The target is protein DGCR6 from Oppiidae.

Target sequence: MNNYLTSDTSADELIRKESLQQRHYQLQNELQQMAQELPNLYQQRMPYELLSNLANCLLDTSIGQIVTGLKDIQHITEKTLFERRMRAVGHFREMKVEQQKKHRLALQDRSMTPEMVAHEERKLDRHIDDETNKIDMKTITELDQAVSEQQLTLERAGVPGFYVTSNPTEIQLQRYILDFIVRTCTDQTQQ

Starting minibinder sequence: MARRISRRRRRAALRVLRAMSKSPRRRFSGPGASEVMKLLTAILYSDDDDEEELVEEALALIE

This is the structural model for those sequences.
Amino acid sequence: MNNYLTSDTSADELIRKESLQQRHYQLQNELQQMAQELPNLYQQRMPYELLSNLANCLLDTSIGQIVTGLKDIQHITEKTLFERRMRAVGHFREMKVEQQKKHRLALQDRSMTPEMVAHEERKLDRHIDDETNKIDMKTITELDQAVSEQQLTLERAGVPGFYVTSNPTEIQLQRYILDFIVRTCTDQTQQ
Amino acid sequence: MARRISRRRRRAALRVLRAMSKSPRRRFSGPGASEVMKLLTAILYSDDDDEEELVEEALALIE
């Protein structure tokens, strides 16, 4: 009577643990090398513990997918806001063209004086300035919302160093962390 | 009602946005437009030393 070996499950689990430990050490080393490229101010804010926690986080391959998706969303948001603004500017240009056309005819038939035309042109210019300011303030608010939503998403995903902040140094540090994630995930997906 | 973005950063970003509207007859498309929008985001969170450089870089792309 042939008996099968009883403990293949234990050997498989040990191999998996050793593979994860090797990958963690590889990620840790890569992150340390990238951090050494940073300006000294940011190197001081990237201690070993942060990079070790980041390497551990990156063992979950879904983190790289989340970061890549967020970069795509940021590009789409920037493009959408730009195109919305250009459509508004196009509408304002059309209004000025139509006013100029009406004023040319009004001068020809003498229903308006040059002074009346100039007054209406200044009034339209002021209106367009006011509307443009409103659109630009909204654009700034929406860009800021996109940044804070990205920070929240990464925080909820458990990425070390992410939380909602508007502090310039903290945001630049978060940008470096995102760059590290993208660079490590690009290299590792080729296995 | 606290504001996340300082008034100084907001005004710097508005300066760039207004320059985009005043660029005469130039079509503002392709890589330059995308880079200006990236610079707007960077301006919103810049420190005082970087702000002026970022604004100047964005204005140069608009010309």

All structures, and all judgments of whether a change strengthens, weakens or preserves binding, are computed rather than measured.

The first candidate makes the binder substitutions R18→H, Y45→I and S46→L. R18 forms a salt bridge with target D129 and a hydrogen bond with N133, Y45 hydrogen-bonds to target D144 and rests against V147 and I171, and S46 grazes target P168. The prediction is a much worse binder. No reliable pose emerges, possibly because polar links are removed from both binder helices at once.

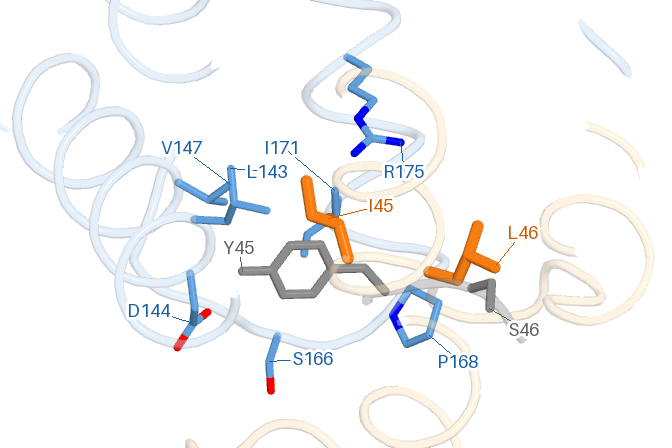
Y45→I and S46→L are overlaid on the earlier pose near target D144, V147, P168 and I171, with old side chains gray, new ones orange and target residues blue. Throughout, dashed lines are the polar contacts of just the one model drawn; a bond that most other predictions lack is treated as absent in the text.

The next candidate combines R4→N, L17→E and S21→T. Binder R4 pairs with target D144 and contacts T165 and S166, L17 lies against target R85, D136 and I140, and S21 hydrogen-bonds to target R85. Computed affinity turns out far lower. The binder cannot be placed with confidence, and a carboxylate beside target D136 and I140 is one plausible cause.

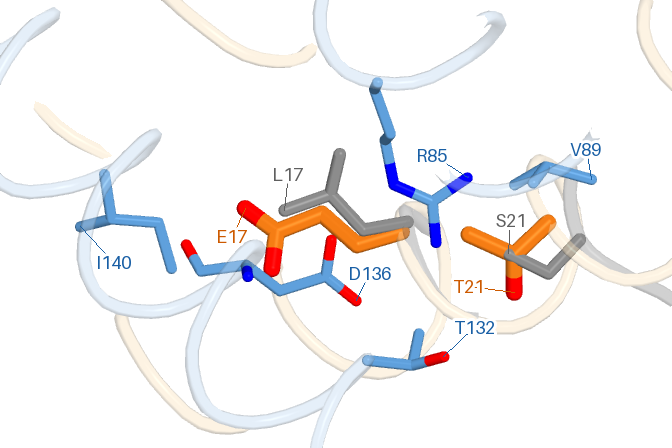
L17→E and S21→T are overlaid on the earlier pose near target R85, D136 and I140.

F28→Y, G30→E and D48→G alter one binder residue that rests on target F82 and two with no stable contact. Predicted binding improves greatly over the starting design, and this candidate becomes the baseline. Y28 reaches target M86 as well as F82, E30 brushes target K79, and G48 stays free. Elsewhere, binder R9 meets target P168, M37 meets target L81, and R26 approaches the like-charged target R93. Broader packing and an acid near a lysine may both contribute.

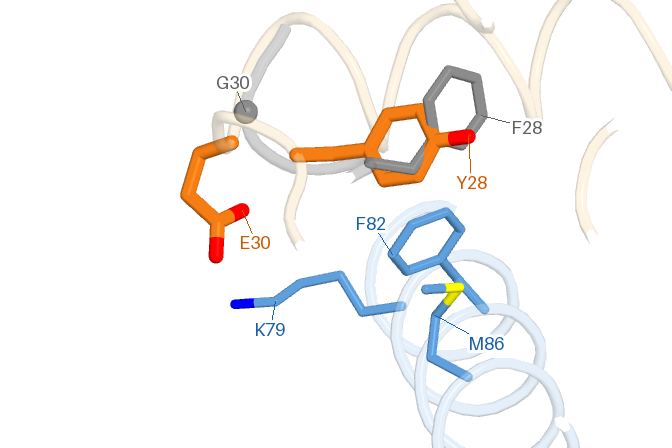
F28→Y and G30→E appear with target K79, F82 and M86.

R9→K and L40→I change the binder arginine against target P168 and a leucine that skims target L143. This variant is expected to bind much less tightly than the baseline. K9 loses the proline, while I40 still only skims L143. Binder T41 gains a hydrogen bond to target E78, but M37 leaves target L143, so reduced packing may explain the drop.

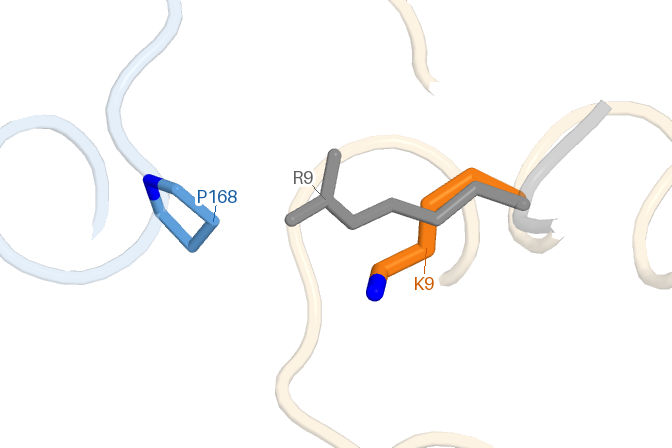
R9→K appears with target P168.

R4→K, R10→Q and R25→F come next. Binder R4 holds a salt bridge to target D144 and backbone hydrogen bonds with T165 and S166, R10 leans on target M137, and R25 grazes target R93. The modelled result is a much worse binder. K4 retains only packing against target S166, Q10 lightly touches target M137 and I140, and F25 finds no lasting partner. Lysine probably cannot reproduce arginine's network despite its charge, although the other substitutions may share the blame.

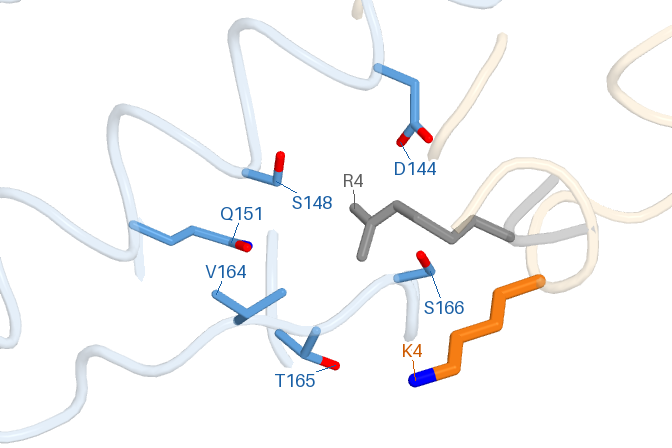
R4→K appears with target D144, T165 and S166.

M20→L and S34→V replace a binder methionine against target F82 and a serine at the edge of target H75 and E78. Predicted affinity comes out higher, and both substitutions join the baseline. L20 covers target F82 and M86, V34 brushes target H75, and binder K38 gains a salt bridge to target E78. Leucine may fit this nonpolar patch better, but its effect is not isolated.

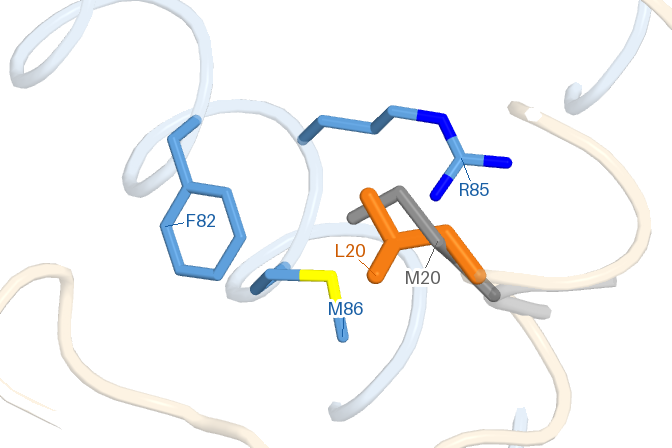
M20→L appears with target F82, R85 and M86.

A2→R and M37→L change a binder alanine with no stable contact and a methionine lying across target E78, F82 and L143. Computed binding deteriorates sharply versus the baseline. No dependable pose is found. Branched leucine may lack the reach needed here, though an effect of the added arginine cannot be excluded.

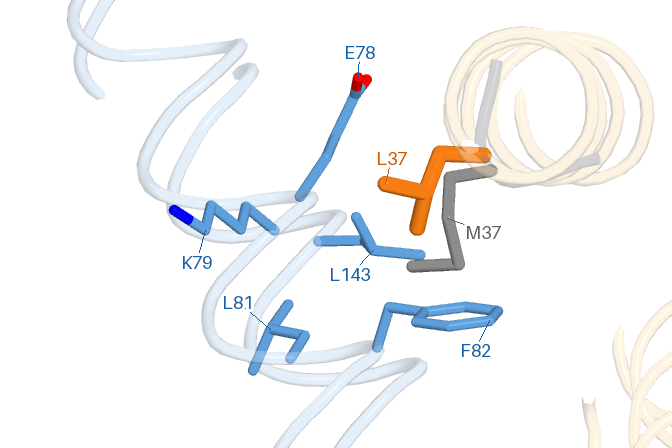
M37→L is overlaid on the earlier pose near target E78, F82 and L143.

R18→E and R25→E reverse two binder charges. In this baseline, R18 only grazes target R85, D129 and D136, and R25 grazes target F82 and M86. The variant is predicted to bind far less tightly. The pose shifts, with E18 disengaged and E25 touching target I76 and pairing with K79. Binder L14, M37 and K38 lose contacts with target M137, L143 and E78, respectively. Repulsion between E18 and the target's aspartates may encourage the shift.

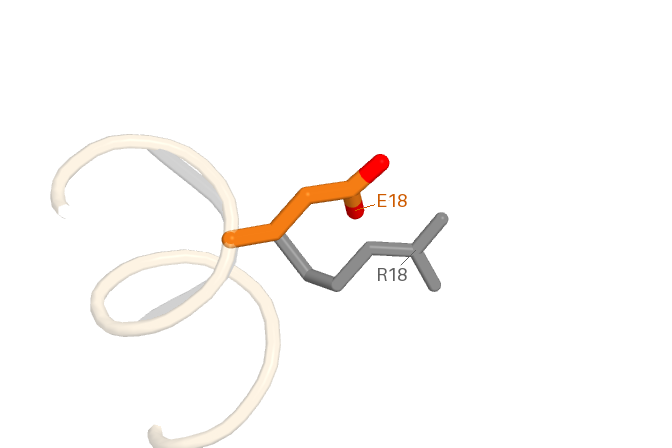
R18→E is shown with the old binder overlaid on the new pose and no target residue near enough to draw.

Another candidate carries R4→H, L17→K and Y28→M. Here binder R4 touches target S166, L17 sits against target R85, D136 and I140, and Y28 contacts target H75, E78, K79, F82 and E83, hydrogen-bonding with both glutamates. The calculation gives a much worse binder. Its placement is uncertain, perhaps because a charge enters a packed site while an aromatic ring is lost.

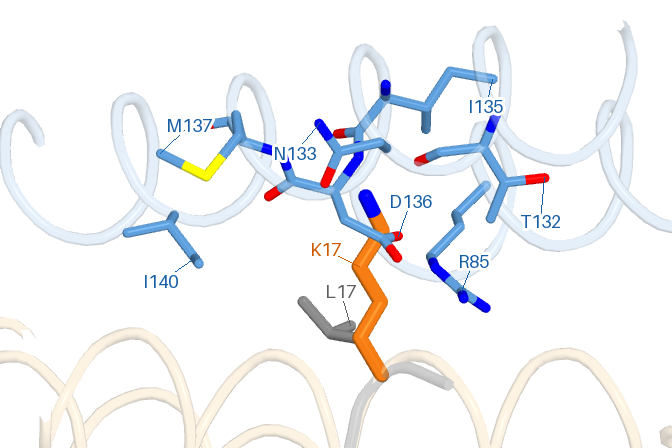
L17→K is overlaid on the earlier pose near target R85, D136 and I140.

L17→F and L40→F enlarge two binder leucines, the first against target R85, D136 and I140 and the second just reaching target L143. Modelled affinity proves higher, and the pair is carried into the baseline. F17 keeps the backbone hydrogen bond to target R85 and lies against R85, D136 and T139, while F40 engages target I140 and L143. Binder R4 gains a hydrogen bond to target S148, binder R10 replaces A13 against target I140, and binder M37 leaves target L143. The rings probably fill the interface more completely, though neither is tested alone.

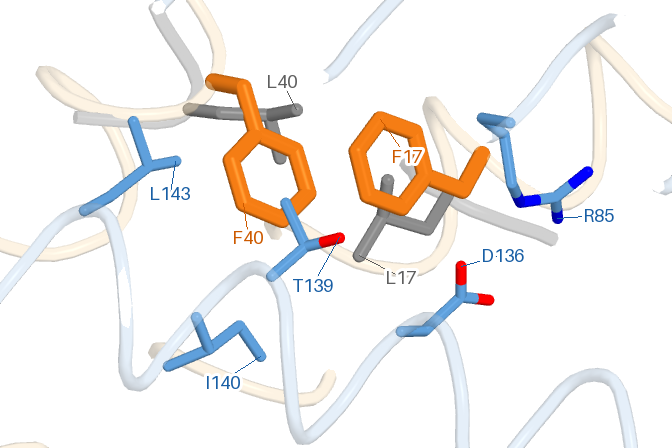
L17→F and L40→F appear with target R85, D136, T139, I140 and L143.

A2→N and A33→M replace a free binder alanine and one touching target F82. Predicted binding holds about steady versus the baseline, which is retained. N2 remains free, M33 adds target E83, and binder R4 loses its bond to target S148. The larger side chain seems to be accommodated without clear benefit.

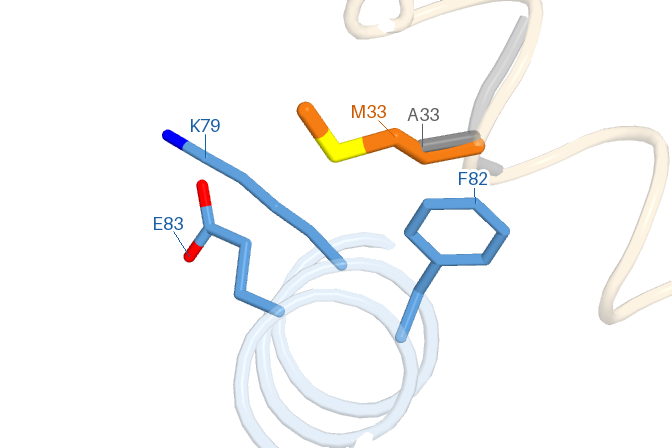
A33→M appears with target K79, F82 and E83.

R27→E and A33→M pair a change at an unengaged binder loop residue with the same substitution beside target F82. This variant is expected to bind about as tightly as the baseline and is not adopted. E27 has no stable partner, and M33 again touches target F82 and E83. Binder V34 and K38 lose packing against target K79 and E78, respectively, which may offset the added contact.

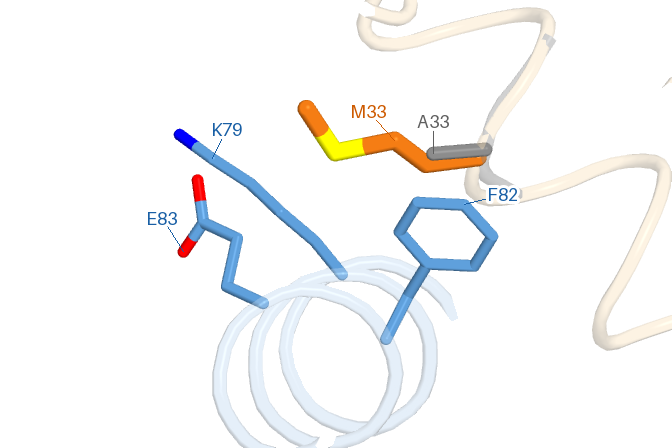
A33→M is drawn beside target K79, F82 and E83.

M1→K and E30→V alter a binder methionine that grazes target D144 and a glutamate that now hydrogen-bonds to target H75 and forms a salt bridge with K79. The prediction is a much worse binder. No credible pose results, plausibly because valine can make neither polar link, although K1 may also matter.

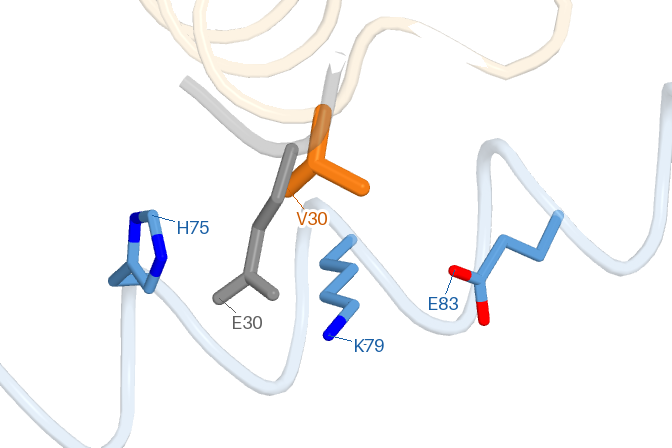
E30→V appears with target H75, K79 and E83.

M1→L and Y45→N change that same methionine and the binder tyrosine that bonds to target D144 and covers V147 and I171. Computed affinity turns out far lower. The binder has no well-defined placement. Asparagine, like isoleucine earlier, probably cannot supply both tyrosine's broad surface and its far-reaching hydroxyl, but neither substitution is isolated.

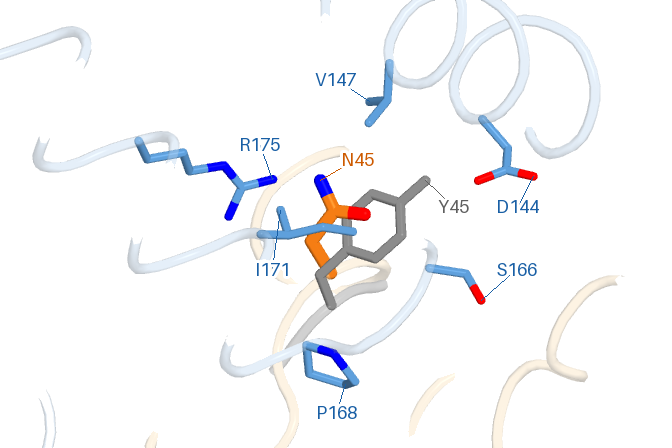
Y45→N is overlaid on the earlier pose near target D144, V147 and I171.

A2→N, L14→K and A33→M change the free binder alanine, a leucine against target D136 and I140, and the alanine on target F82. Predicted binding deteriorates greatly versus the baseline. No reliable pose remains. Because A2→N with A33→M is about neutral, the loss points to L14→K. Nonpolar packing on target I140 apparently matters more than a possible charge pair with D136.

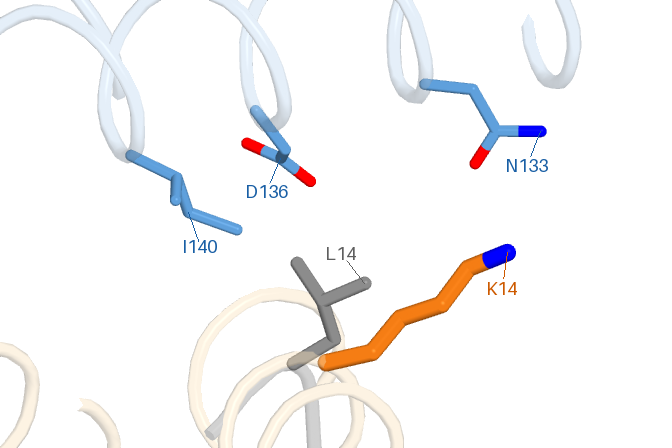
L14→K is overlaid on the earlier pose near target N133, D136 and I140.

The best design carries L17→F, M20→L, F28→Y, G30→E, S34→V, L40→F and D48→G. It is predicted to bind far better than the starting design, with a confidently modelled interface.

Final sequence: MARRISRRRRRAALRVFRALSKSPRRRYSEPGAVEVMKLFTAILYSDGDDEEELVEEALALIE

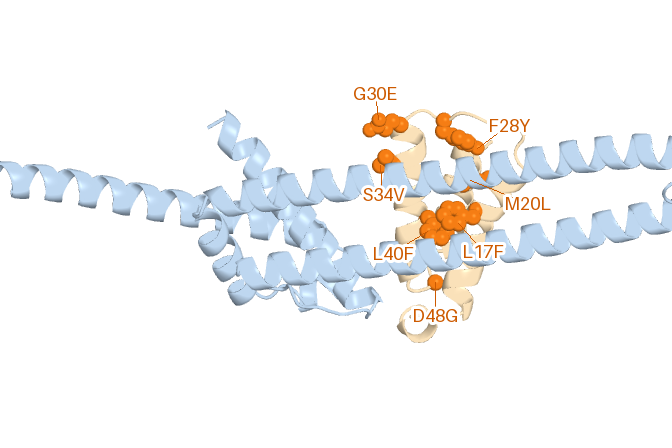
The final complex shows the target in pale blue and the binder in pale orange, with side chains that differ from the start as orange spheres.

The predictions favor a binder that covers two nonpolar patches on the target. Binder L14, F17, F40 and L44 supply bulky hydrophobic side chains around target T139, I140 and L143, while binder L20, Y28 and a flexible M37 surround target F82, the first two also reaching M86. Polar links complete the interface: binder R4 and Y45 engage target D144, binder E30 engages target H75 and K79, binder K38 pairs with target E78, and binder S21 bonds to target R85. Binder position 33 accepts alanine or methionine.

The predictions disfavor lysine at binder position 14 most clearly. Evidence from combined substitutions also argues against charge at position 17, acids at 18 and 25, and replacing R4, E30 or Y45. Even conservative changes such as R9→K, M37→L and L40→I occur in candidates with much weaker predicted binding, suggesting that side-chain reach and shape matter alongside chemical class.